# Editing a nanobody against a RelE/ParE family toxin

The surface this nanobody covers is a patch of beta strands, bordered by the start of a helix, acidic loops and the C-terminal tail. It belongs to a type II toxin-antitoxin system RelE/ParE family toxin from Micrococcaceae.

Target sequence: MSGYTPLLTEAALRALAGLSPRTAGPLLAFVCGSLAGDPRHRSHQLRGELADCRSARRGDYRVLIVLDEESRTMSVADISPRTTVYRTSQRCG

Starting nanobody: DVQLVESGGGLVQPGGSLRLSCAASESTFSLYRMAWYRQGPGEQRELVAVIFSNGSSAYADSVKGRFTISRDNAKNMVYLLMSNLRPEDTAVYYCNRRSRDPWGQGTQVTVSS

Predicted starting complex, target first:
């Protein structure tokens, strides 16, 4: 009855490192806290080729995640400005 | 569904290395996130490592720094290079796109002196 264990990819970590601490801190806290605690309510499933991904919004940023029910993990595939157009290379499988 | 065949397991001494391979039959394989899981005796299956189509990866804490996941999209292959193996790494290892796909037979890794 718990949330999911967050796993941040190198890409997600690099994205956070590129933001000011004032921006990155609350975003990381959101990802590892409320998002990981209840990702199905705090994100929405994407469509088409990205249907295995879910997206969550926090302010001007989107967090692309994949849930794995077997292991109860939440992989963070990407963190990007919400205006970014997702590409097929972001496919979550 | 994608058919996945794991190989490369075996018996190895503590501190040793092994490279596991995962071969996929479907040509769209390169577009998907791939992952390695393992299941020890009497244990639940756990995620070991994940690699996304762009090559970015993440690891479970228990293997971070010792295991490396990689992929060769031209050959539809995913690999897990395991170094500094420990007895607690003994398990059947599986590759899968996501846990809801059918599991293969896996490949046994046994770390024992």

Every structure and effect on binding here is computed by a predictive model rather than measured. Numbering runs sequentially along each chain, not by an antibody scheme, and residues belong to the binder unless marked as the target's.

At the start, the CDR2 loop lays F52 against target T9, V66, S75 and A77. CDR1 reaches the tail, while CDR3 and the framework meet the acidic residues.

## L to Q at position 31, S to N at position 56, R to Y at position 98

Which better describes this mutant: a stronger binder than the starting design, or a weaker one?

Prediction: Much stronger. It becomes the running best.

Like serine, N56 hydrogen-bonds to the backbone of target E10 and A11. Its longer amide side chain also bonds to target T9 and the A77 backbone, and nestles against T9 and A11. Y98 trades a salt bridge with target D52 for contacts with target V66, D68 and S75, while R33 switches its salt bridge from target D68 to D52. Q31 stays peripheral. The richer network at 56 plausibly helps, though no edit is isolated.

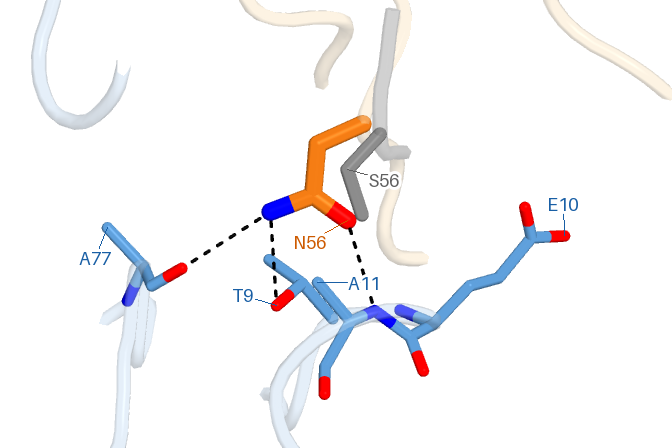
S to N at position 56, with the old side chain gray, the new one orange, and target T9, E10, A11 and A77 blue. Each close-up shows one of several predicted models, with close polar atoms joined by dashes; the discussion ignores those that don't recur across predictions.

## N to S at position 56, S to T at position 57, Y to R at position 98

Does this mutant improve binding?

Prediction: No, it is a large regression.

S56 holds only the backbone of target A11, while T57 keeps the backbone pairing with target E10. R98 regains its salt bridge to target D52 as R33 loses its own. Serine seems too short to serve all of asparagine's partners.

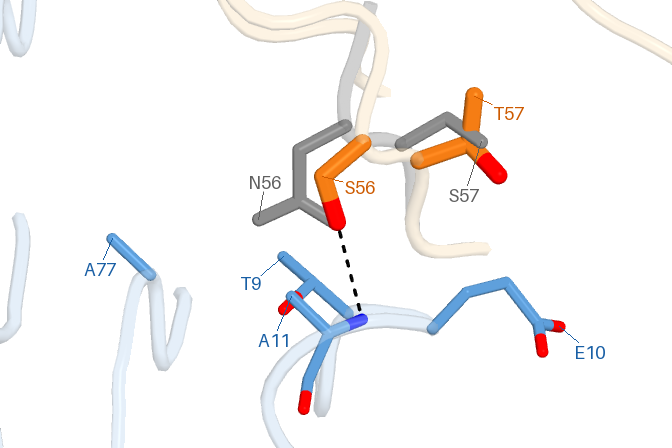
N to S at position 56 and S to T at position 57, near target T9, E10, A11 and A77.

## Y to S at position 32, F to L at position 52

Would these edits raise or lower binding relative to the running best?

Prediction: Most likely lower it, by a lot.

F52 sits among target T9, V66, A77, C92 and G93. The mutant docks differently, with L52 against target A29 and C32, and S32 lacks even tyrosine's faint contact. The broad aromatic ring may be what anchors the original orientation.

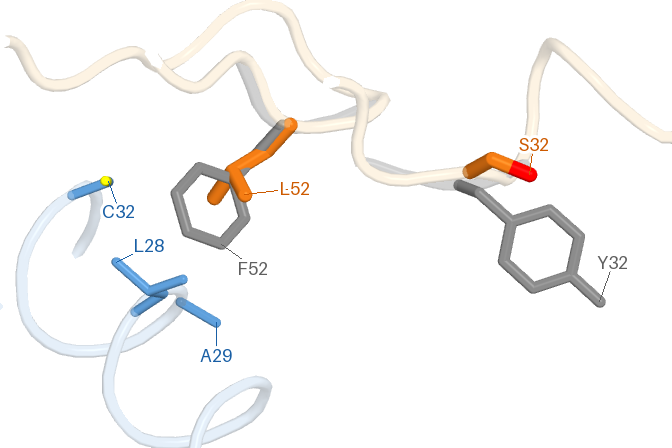
F to L at position 52 and Y to S at position 32, with the old binder overlaid on the new pose near target L28, A29 and C32.

## S to T at position 53, A to Y at position 58

Is this pair likely to hurt the interaction?

Prediction: Yes, badly.

In the running best, S53 bonds to the backbone of target G93, and A58 rests on target L7 and T9. The mutant cannot be placed reliably, so crowding by the bulky tyrosine is only a guess.

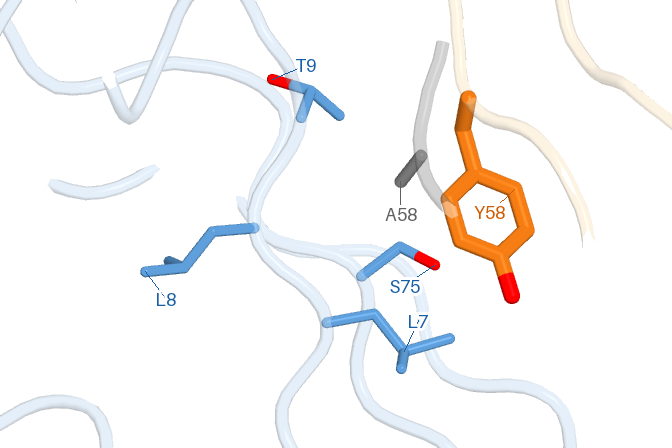
A to Y at position 58, near target L7, L8, T9 and S75.

## R to Q at position 33, F to Y at position 52, Y to L at position 59

How would these edits change engagement with the target?

Prediction: They weaken it greatly.

The binder shifts to another pose. R33's contacts with target D52, V66 and the tail give way to Q33 against target L7, L8 and L13. Y52 lies on target P6, L8 and C32, and L59 has no lasting partner. Losing the charge at 33 or adding a hydroxyl at 52 could each unsettle the fit.

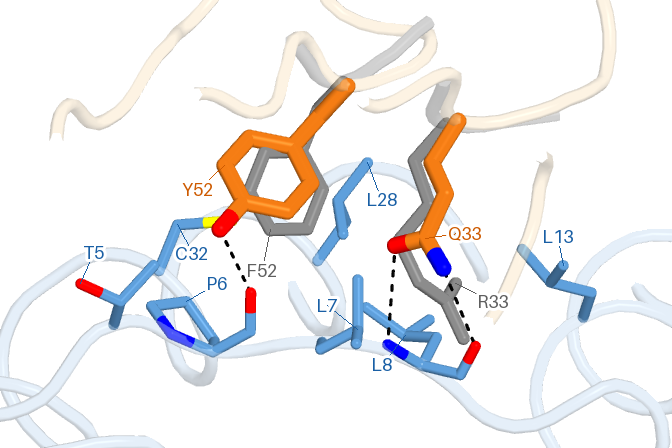
F to Y at position 52 and R to Q at position 33, with the old binder overlaid on the new pose near target P6, L7, L8 and C32.

## F to V at position 52, A to L at position 58, S to Q at position 99

With these edits, would the complex be more or less stable?

Prediction: Far less stable.

No dependable arrangement emerges. Valine probably cannot cover the surface F52 does, and the larger residues may disturb A58's snug seat and S99's hydrogen bond to target D68.

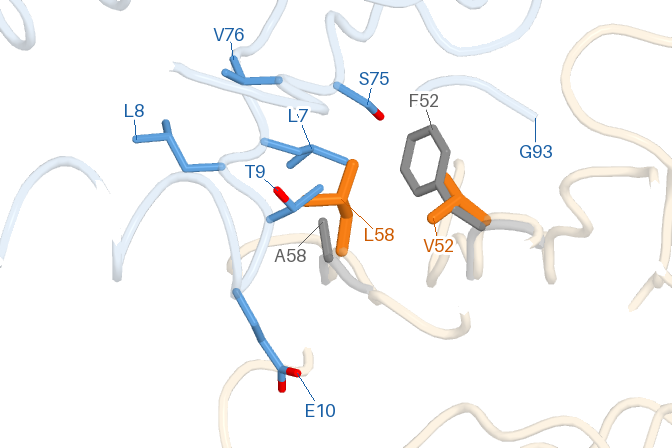
F to V at position 52 and A to L at position 58, overlaid on the earlier pose near target L7, T9 and S75.

## Y to F at position 32, S to T at position 57, Y to R at position 98

Is this mutant a stronger or weaker binder than the running best?

Prediction: Stronger. All three edits carry forward.

F32 grazes target G93 just as tyrosine does, and T57 preserves both bonds to target E10. R98 gives up tyrosine's contacts without finding steady replacements, so the contacts do not explain the gain. The same edits at 57 and 98 fare poorly alongside serine at 56, which casts suspicion on that serine.

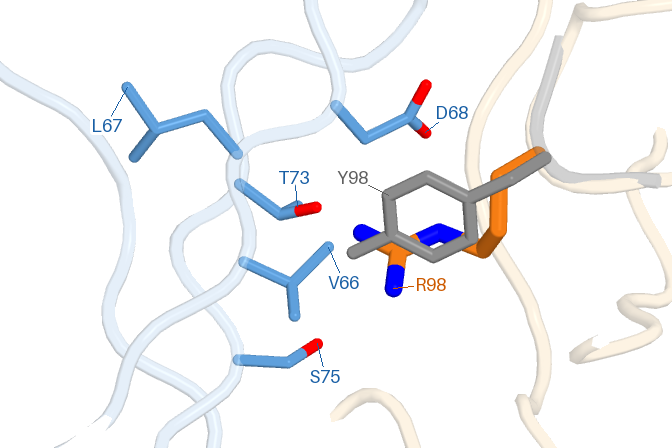
Y to R at position 98, near target V66, D68 and S75.

## F to H at position 32, R to G at position 98

Does this pair improve binding?

Prediction: Yes, an improvement, and the new running best.

H32 still only brushes target G93, and G98 lightly touches target D68. Elsewhere, F52 recovers a contact with target V66 that the previous mutant lacks, N54 bonds to the backbone of target S89, and L47 leaves target T73. Removing a long, unpartnered arginine may let the binder settle.

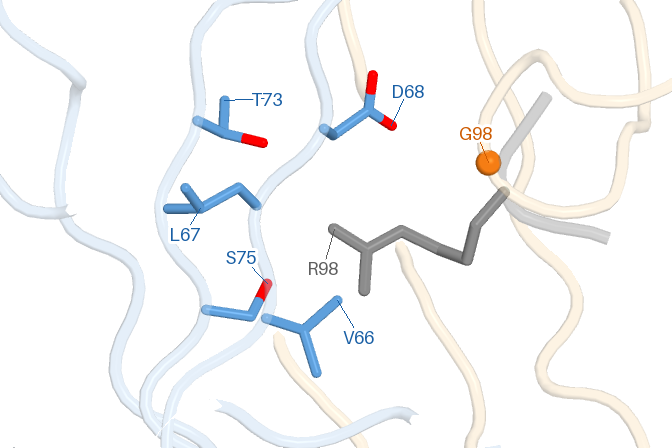
R to G at position 98, near target V66, D68 and S75.

## Q to L at position 31, N to S at position 56, G to R at position 98

Should we expect these edits to raise or lower binding?

Prediction: Lower it sharply, most likely.

L31 remains at the margin, and position 56 again shrinks to a backbone bond with target A11. Salt bridges form from R98 to target D52 and from R33 to target D68, but apparently cannot make up for asparagine's network.

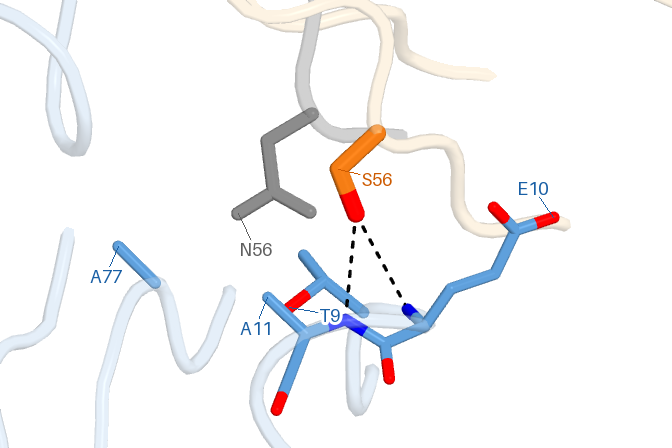
N to S at position 56, near target T9, E10, A11 and A77.

## F to D at position 52, G to K at position 98, S to F at position 99

Are these edits likely to harm the interaction?

Prediction: Yes, severely.

The mutant's placement is uncertain. Aspartate would bring a charge into F52's largely nonpolar site, and a phenylalanine side chain cannot reproduce S99's hydrogen bond to target D68.

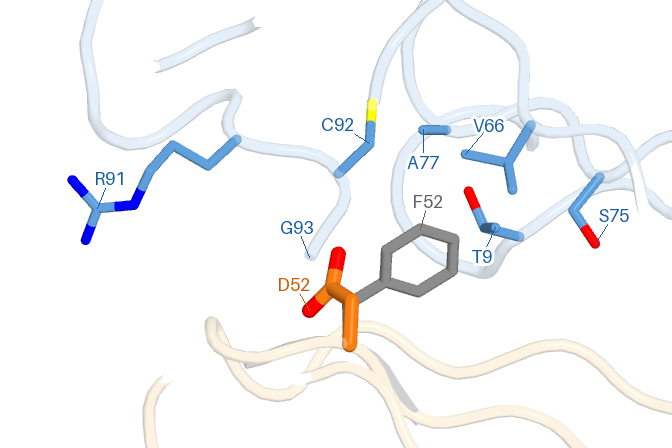
F to D at position 52, overlaid on the earlier pose near target T9, V66, A77 and C92.

## Q to I at position 31, F to L at position 52

What would this pair do to engagement?

Prediction: Weaken it greatly.

I31 stays at the fringe, but L52 touches only target A77, losing target T9, V66 and C92. R33 and S53 also lose bonds to the tail. Hydrophobicity alone seems insufficient here: the ring's size and flat shape probably matter.

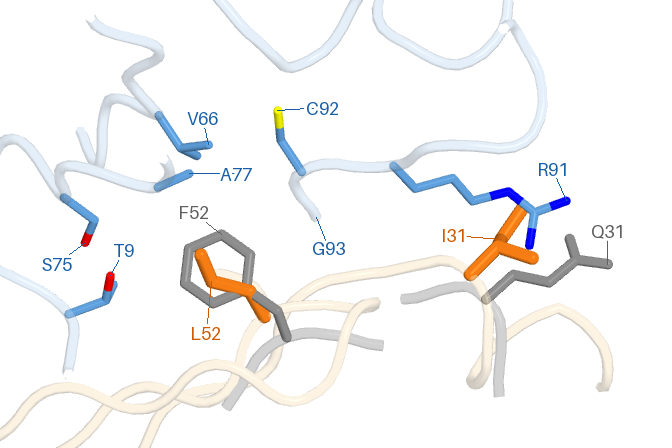
F to L at position 52 and Q to I at position 31, near target T9, V66, A77 and G93.

## R to P at position 33, F to V at position 52, Y to K at position 59

Would this mutant form a more or less stable complex?

Prediction: Much less stable.

Y59 only skims target L7, whereas R33 and F52 both contact target V66 and C92. Proline and valine likely remove much of that shared grip, though there is no trustworthy pose to inspect.

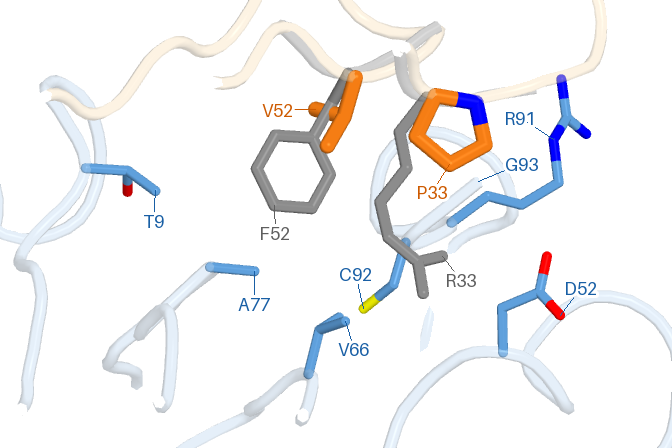
F to V at position 52 and R to P at position 33, overlaid on the earlier pose near target V66, A77 and C92.

## N to D at position 54, N to S at position 56, A to S at position 58

Do these edits make a stronger binder or a weaker one?

Prediction: A far weaker one.

The model finds no convincing fit. Aspartate lacks the amide N54 may use to bond with the backbone of target S89. The serines shorten the reach at 56 and add polarity where A58 meets target T9, so any of the three could contribute.

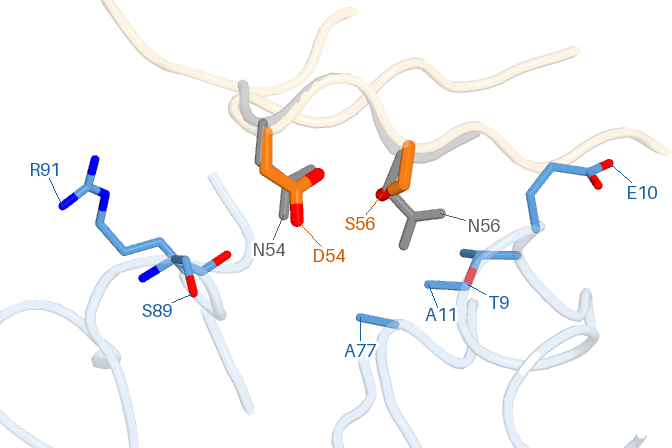
N to S at position 56 and N to D at position 54, overlaid on the earlier pose near target T9, A11 and S89.

## N to A at position 54, A to R at position 58, S to K at position 99

Is this mutant an improvement in binding?

Prediction: No, a major step back.

Its docking is unresolved. Alanine cannot supply N54's side-chain hydrogen bonding, and long, charged residues may fit poorly where A58 and S99 approach target T9 and D68.

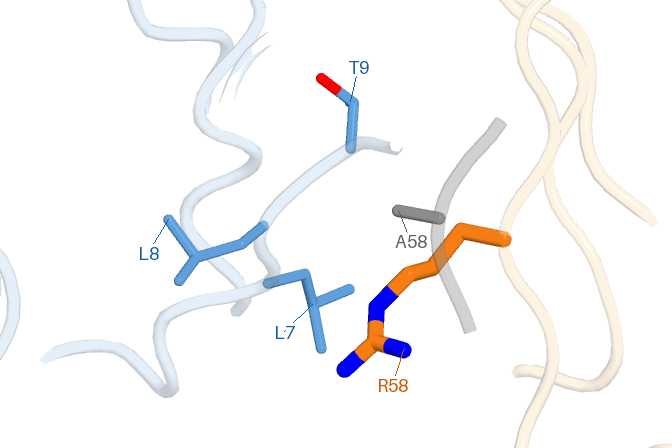
A to R at position 58, near target L7, L8 and T9.

## R to F at position 33, N to H at position 54, S to Y at position 99

Would binding rise or fall against the running best?

Prediction: It most likely falls steeply.

Rings replace three residues that hydrogen-bond to target C92, S89 and D68, respectively. They may be too bulky or rigid for those bonds, but the new contacts are too uncertain to read.

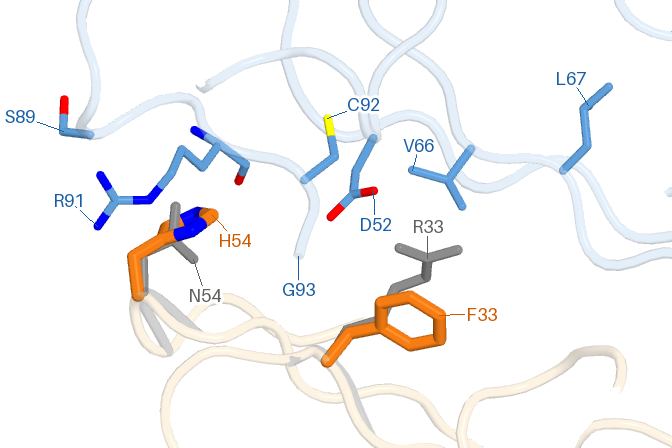
R to F at position 33 and N to H at position 54, overlaid on the earlier pose near target V66, S89 and C92.

## N to S at position 56, A to G at position 58, G to R at position 98

Would this combination hurt the interaction?

Prediction: Yes, a great deal.

S56 retains only its bond to target A11, and G58 lacks the methyl group that rests on target T9. R98 pairs with target D52, again seemingly too little to offset a loosened CDR2.

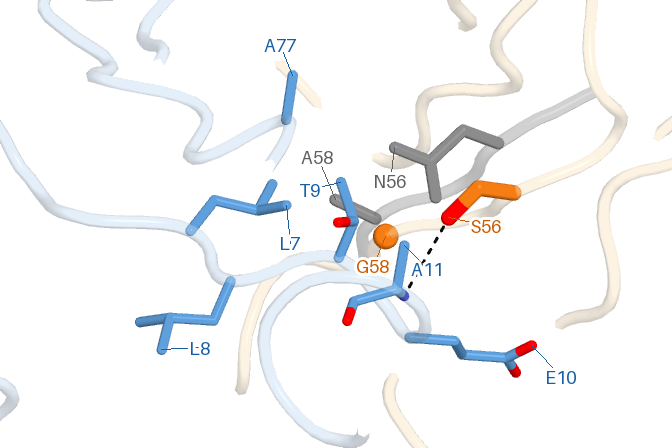
N to S at position 56 and A to G at position 58, near target L7, T9, A11 and A77.

## What this target wants

The best design overall comes from F to H at position 32 with R to G at position 98. It differs from the start by carrying Q31, H32, N56, T57 and G98, and is predicted to bind far better, with a confidently modelled interface.

Final sequence: DVQLVESGGGLVQPGGSLRLSCAASESTFSQHRMAWYRQGPGEQRELVAVIFSNGNTAYADSVKGRFTISRDNAKNMVYLLMSNLRPEDTAVYYCNRGSRDPWGQGTQVTVSS

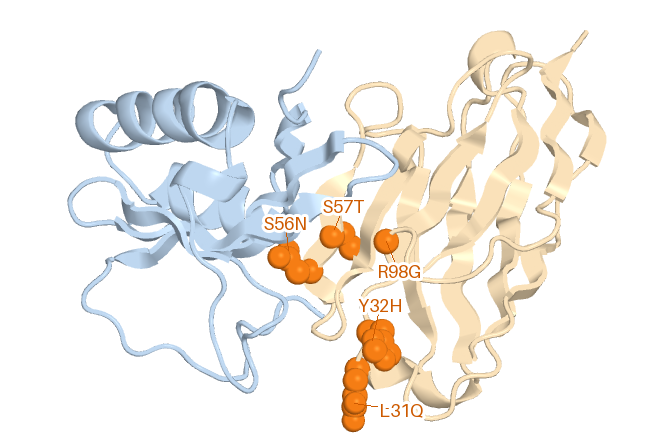
The final complex, with the target pale blue, the binder pale orange and side chains that differ from the start as orange spheres.

Because the edits come in groups, individual roles remain inferences. The predictions favor an interface centered on CDR2: phenylalanine at 52 against target T9, V66, A77 and C92, asparagine at 56 bonding to target T9 and nearby backbone, and a small alanine at 58. Around this core, R33, S53 and N54 offer hydrogen bonds to the target's tail, Y37 and S99 bond to target D68, and R45 and W103 meet target E70.

Positions 31, 32, 57 and 98 appear more tolerant. The predictions disfavor mutants that replace F52 or R33, shorten N56, or add bulk at 58 or 99, and they favor keeping CDR2's close fit over gaining a salt bridge to target D52.